Q: A proline sits in a loop near the end of our target, the hydrolase MESH1, at the edge of a helical surface of leucines and charged side chains. What suits such a site?

The target sequence is: MSSDSVLLLETAHFAAEKHKNQRRKDPEGTPYINHPIGVARILSHEGGVTDIEVLQAALLHDTVEDTDTSFAELEAAFGPKVARIVREVTDDKTLAKQERKRQQVEHAPHCSHQAKLVKLADKLYNLRDLNRCTPTGECFCGY

The starting minibinder, 75 residues long, is: SAQMARLRRRAAADLQLALQKWGSVRGVRRATVRVRDGLFNARLVDNRGNVYLFEDYDSTGDLYEDAMDFLDRNQ

This is the structural model for those sequences.
């Protein structure tokens, strides 16, 4: 039986180990783990999100895309709901822009509400990175 | 939801700042972003007074990319 704080720490530790050799593309080479932690922080601190599975998914949302982590590994460690949110966020990133616009016009959305929260917080984090860069070209935030 | 609406408002504000900052290098005088029906909508006015609309985006990243690509092609 685990409290939410234990679950968050275990999840953050897993993500930090997976991203340990990865860096943001900023001039300072910020450790990549700052991104998923920042996304989870936006959800909880600014969004008022208390759903532990959303916060865990935010911490893990780039592990399959950017590391050797599999969805099966995530499911074994964190359960099927967390793994499903991460899969939805990861699959959406692979869609072409025009396909995303086409799907939003259709009656049935392809992402859960939980995945939409993670996606929005991820984009908000990246906008803030972009807004920290100077127009003189000293920072490439990957937008 | 209230959570989603709050985050969308904050994302719209930050998207507006990004379009203003990086658009100004590309001849944009003013950018505004609004959320309508859960979708992002941007209005850009260039230094010549031309108005460009980027409507009904569910992704701030897609809107930003389209706007910058458009400005780069039309400079």

A: Every structure and outcome here is a computed prediction, untested by experiment. Each variant carries binder mutations and is compared with the current lead, initially the starting design.

Q: What does D62Y/D66F do?

A: Predicted affinity falls. These helix 2 aspartates form salt bridges with target Arg100 and Lys97, respectively. Tyr62 instead hydrogen-bonds to the backbone of target Ala96, and Phe66 only grazes the surface. This basic patch seems to prefer acidic partners.

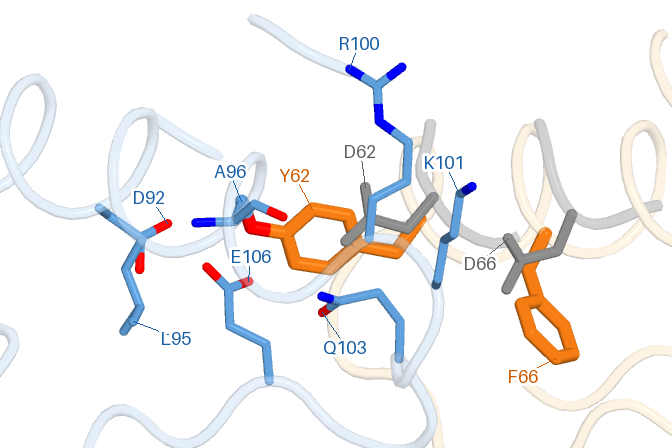
D62Y/D66F near target Ala96, Arg100 and Lys101, with old side chains gray, new ones orange and target residues blue. In every panel, a dashed line is a polar contact in that particular model; a bond that most other predictions lack is treated as absent in the text.

Q: And D62A alone?

A: It is also predicted to bind worse. Alanine gives up the contacts with target Lys97 and Arg100, and binder Asp66 loses its salt bridge too, suggesting that Asp62 helps position its neighbor.

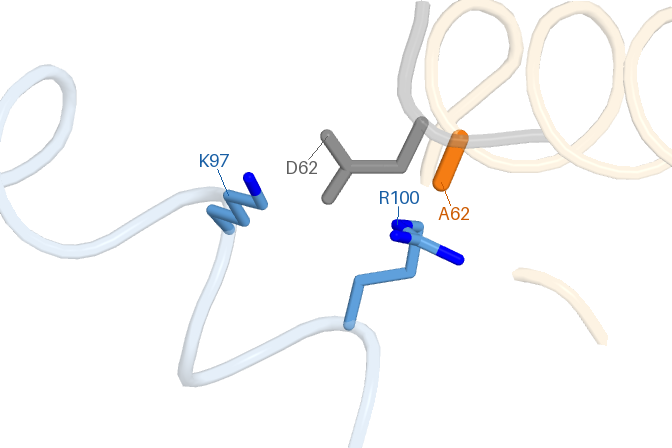
D62A beside target Lys97 and Arg100.

Q: What about M4L/Y64F?

A: The modelled interaction gets stronger, making this the current lead. In helix 1, Leu4 keeps methionine's contacts with target His113, Lys116 and Leu117; in helix 2, Phe64 still meets target Leu130. Shedding a hydroxyl beside leucine may help, but the contacts neither explain the gain nor single out a mutation.

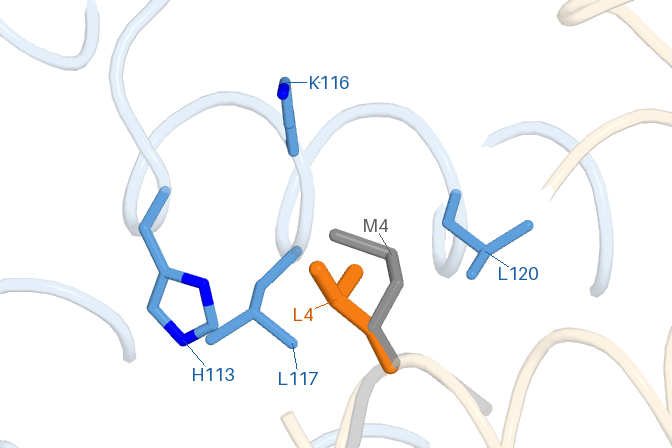
M4L among target His113, Lys116 and Leu117.

Q: How does Q3Y/R6H fare?

A: Predicted affinity falls sharply. Early in helix 1, Tyr3 retains the hydrogen bond to target Gly48, while His6 bonds to the backbone of target Glu46 instead of Gly47. Binder Leu7 and Arg10 stop resting against Glu46, so the rings may disturb the helix's seating.

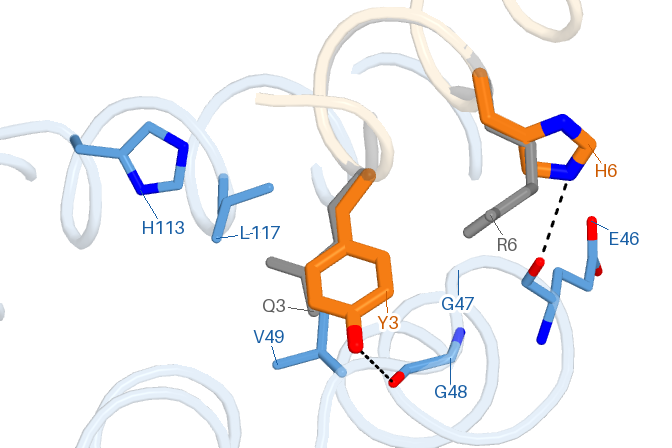
Q3Y/R6H along target Glu46 to Val49.

Q: What happens with R8L?

A: The modelled interaction weakens. Either side chain reaches target Leu120 from helix 1, but binder Leu4 loses target Lys116 and binder Leu7 loses target Glu46. The cost appears to be indirect.

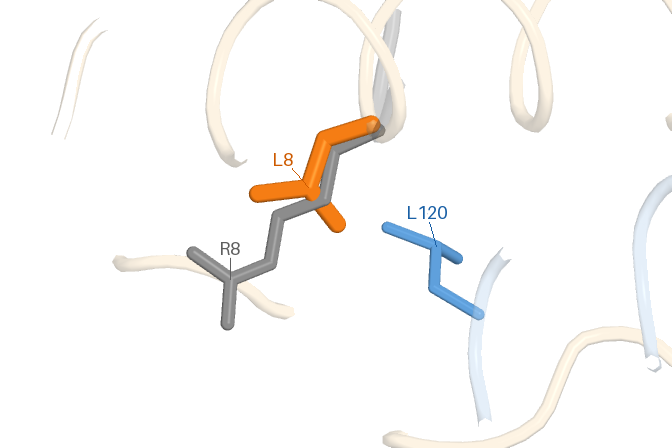
R8L next to target Leu120.

Q: And W22I/T60F?

A: This variant is predicted to bind worse. Trp22, late in helix 1, lies against target Leu130 and the loop around Pro135, where isoleucine makes no lasting contact. Phe60 reaches target Leu120 and Lys123 as well as Leu127 from helix 2, but that apparently cannot offset losing the loop.

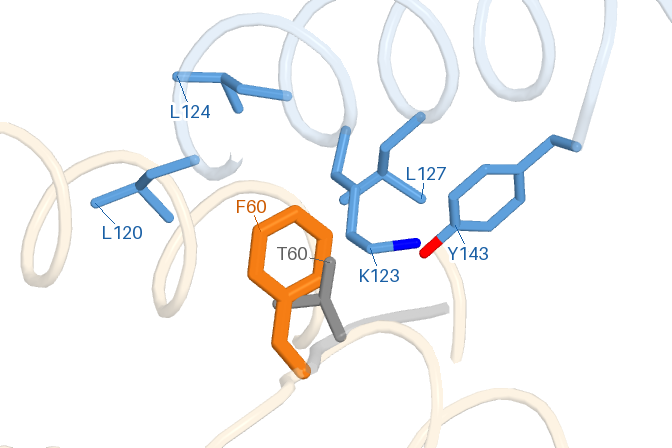
T60F facing target Leu120, Lys123 and Leu127.

Q: What comes of Q3A/E65L?

A: Predicted affinity is about the same, and the current lead stays. Gln3's hydrogen bond to target Gly48 disappears, as does the salt bridge from Glu65 in helix 2 to target Lys97. Neither seems essential, perhaps because water competes for such surface interactions.

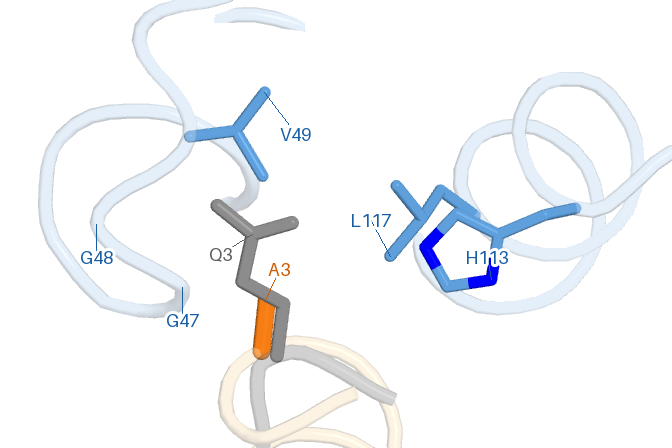
Q3A near target Gly47, Gly48 and Val49.

Q: How about R10Q/L15E?

A: The modelled interaction gets much weaker. Helix 1 loses Arg10's salt bridge to target Glu46 and most of Leu15's contact with target Leu127. Breaking a charge pair and placing a carboxylate beside leucine could both hurt, though their shares are unknown.

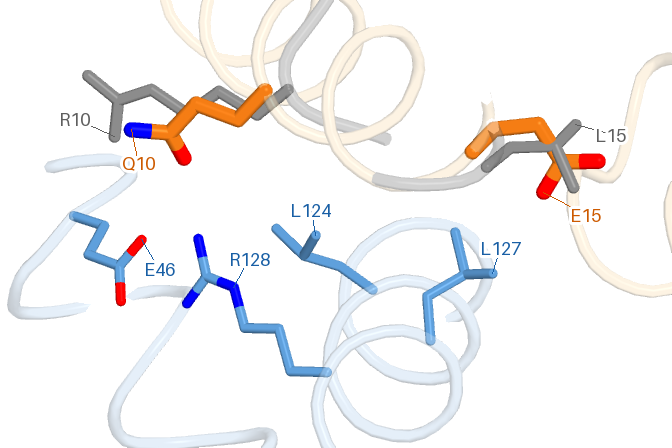
R10Q/L15E with target Glu46, Leu124, Leu127 and Arg128.

Q: What does L15F/L17F do?

A: Predicted affinity drops. The rings keep the leucines' respective target partners, Leu127 and Asn131, but binder Asp14 loses contact with Leu127. Extra bulk may crowd this stretch of helix 1.

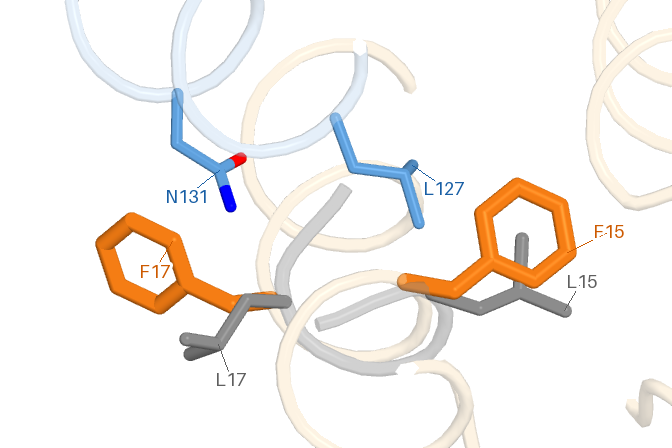
L15F/L17F beside target Leu127 and Asn131.

Q: And L7F/D58T?

A: That pair is predicted to bind worse. Phe7 reaches further among target Ile42, Leu43, Leu117 and Leu124, while binder Gln3 loses its hold on target Gly48 and Val49. In a binder loop, Thr58 touches target Val105 but lacks Asp58's backbone hydrogen bond to target Gln104. The new nonpolar contacts may not repay what they displace.

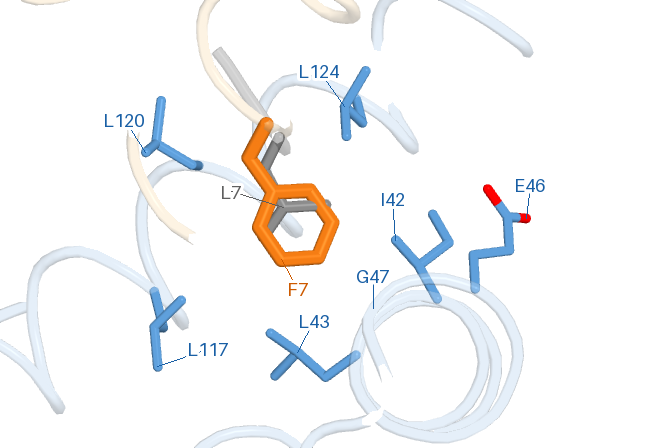
L7F among target Ile42, Leu43, Leu117, Leu120 and Leu124.

Q: What about F40Y?

A: Modelled binding weakens. Both rings, on strand 2, only brush target Leu120, so the contacts offer no explanation. The hydroxyl may be awkward to bury.

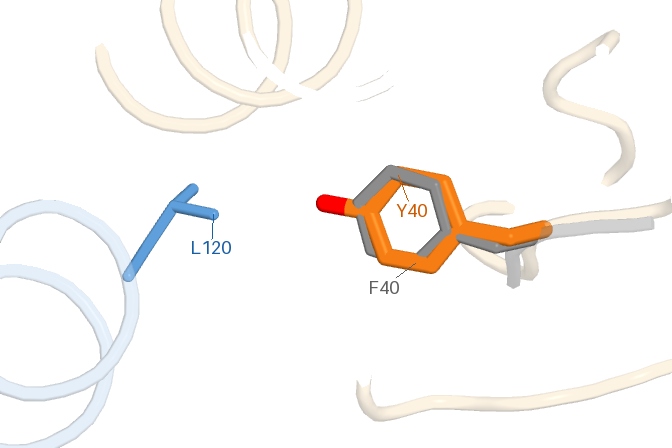
F40Y near target Leu120.

Q: How does L7N fare?

A: Predicted affinity falls steeply, and the binder can no longer be placed reliably on the target. Leu7 sits against target Glu46, Gly47 and Leu120. Asparagine is similar in size but polar, which suggests this position needs a hydrophobic anchor.

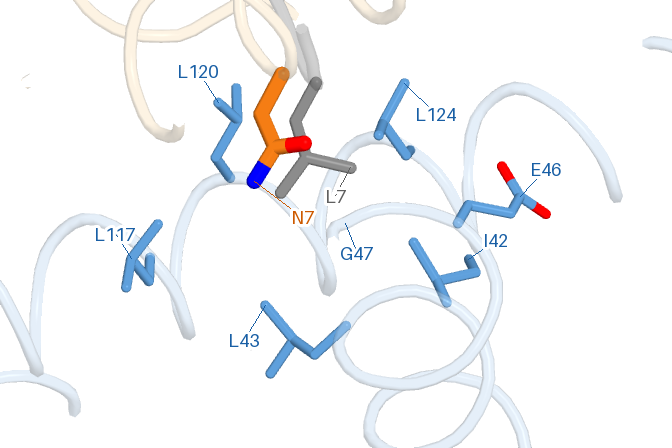
L7N with target Glu46, Gly47 and Leu120.

Q: What happens with W22Y/V25S?

A: The modelled interaction is essentially unchanged, so neither mutation is kept. Tyr22 still covers target Leu130, Thr134 and Pro135, hydrogen-bonding to the backbone of the first two. Ser25, in the following binder loop, loses valine's contact with Pro135. A smaller aromatic ring seems adequate at position 22.

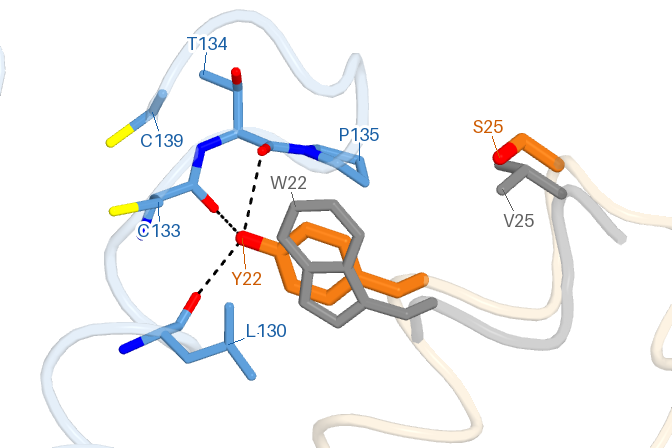
W22Y/V25S around target Leu130, Thr134 and Pro135.

Q: And D14Q/W22F?

A: Predicted affinity rises, and this becomes the current lead. Midway along helix 1, Gln14 trades aspartate's salt bridge with target Arg128 for close packing there and an added hydrogen bond to target Asn131. Phe22 preserves most of tryptophan's contacts, including target Pro135, whose ring suits an aromatic face. Either mutation could be responsible.

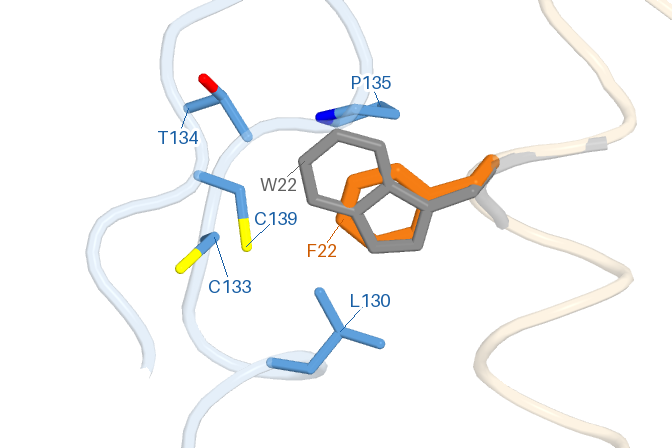
W22F beside target Leu130, Cys133, Thr134 and Pro135.

Q: What does G38I do?

A: It is predicted to bind better and is carried forward. Glycine in this binder loop has no stable partner, whereas isoleucine nestles among target Ala108, Cys111, Lys116, Lys119 and Leu120. It probably fills a vacant hollow lined partly by the lysines' hydrocarbon stems. Binder Asp37 also gains a salt bridge to Lys116.

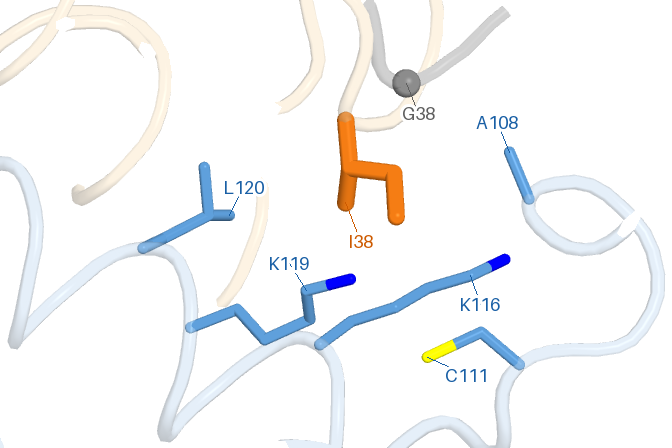
G38I among target Ala108, Cys111, Lys116, Lys119 and Leu120, with the old binder laid onto the new pose.

Q: How about L7V/A18L?

A: The modelled interaction becomes far weaker, and the binder shifts. Val7 keeps target Leu120 but exchanges Leu117 for Ala121. Further along helix 1, Leu18 keeps alanine's target partners, Leu130 and Asn131, while binder Arg6 and Lys21 lose hydrogen bonds. A shorter anchor, added bulk or both may unseat the helix.

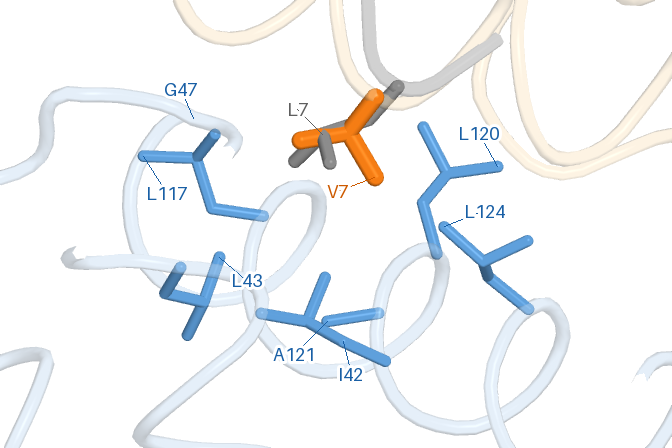
L7V near target Leu117, Leu120 and Ala121.

Q: What comes of Q14E/D58A?

A: Predicted affinity holds roughly level, leaving the current lead in place. Glu14 reproduces glutamine's contacts. Ala58 gives up salt bridges to target Lys119 and Lys123 but also removes a negative charge near target Asp91, so these effects may cancel.

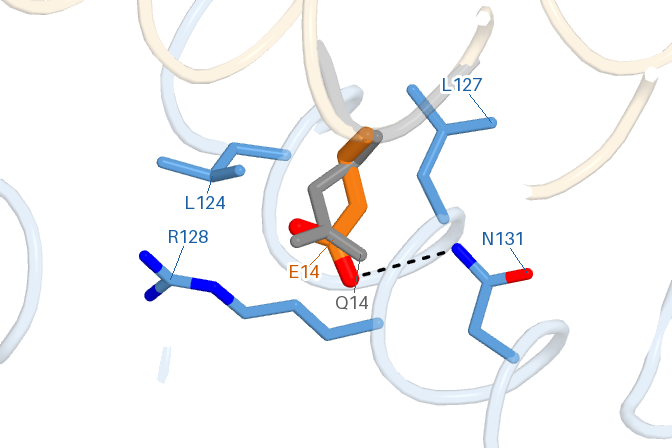
Q14E facing target Leu124, Leu127, Arg128 and Asn131.

Q: And Q3M/I38K?

A: This variant is predicted to bind worse. Met3 replaces the hydrogen bond to target Gly48 with nonpolar contacts at target Val49 and Leu117. Lys38 loses all of isoleucine's contacts, plausibly because target Lys116 and Lys119 repel it.

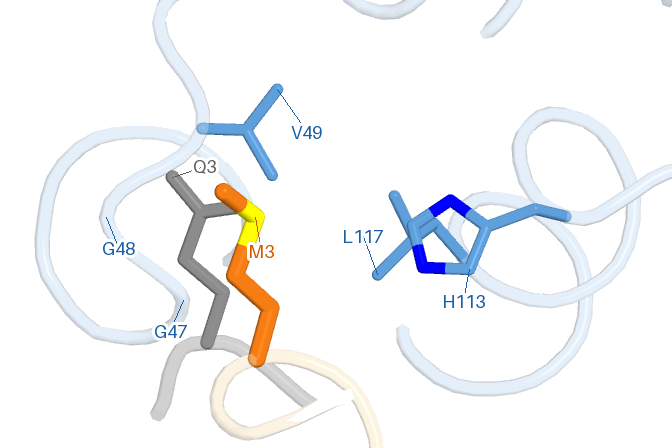
Q3M beside target Gly48, Val49 and Leu117.

Q: Which design comes out best overall?

A: The one carrying M4L/D14Q/W22F/G38I/Y64F, which has a confidently modelled interface and is predicted to bind far better than the start.

Its sequence is: SAQLARLRRRAAAQLQLALQKFGSVRGVRRATVRVRDILFNARLVDNRGNVYLFEDYDSTGDLFEDAMDFLDRNQ

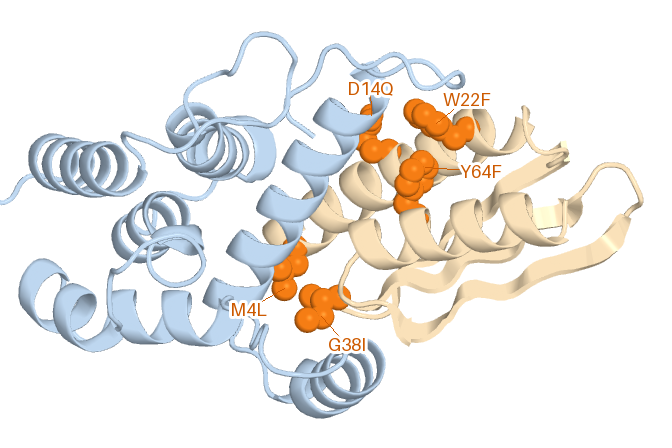
The whole final complex, with the target pale blue, the binder pale orange and side chains that differ from the start as orange spheres.

Q: So what does this target want from a binder?

A: The predictions favor a helix with closely fitting nonpolar side chains along target Leu117, Leu120, Leu124 and Leu127. That means leucines at binder positions 4, 7 and 15, especially 7, where variants with larger, smaller or polar residues all lose predicted affinity. Glutamine at 14, and apparently glutamate, suits target Asn131.

They also favor an aromatic ring at binder position 22 against target Pro135, and isoleucine at 38 in the hollow by target Ala108. Binder Phe64 sits against target Leu130. Around these, binder Arg10 complements target Glu46, and acids at 62 and 66 suit the patch around target Lys97.

The predictions argue against putting charge at binder positions 15 or 38, replacing the arginines at 6, 8 and 10, adding a hydroxyl at 40, or enlarging side chains along helix 1, although several of these lessons rest on paired mutations.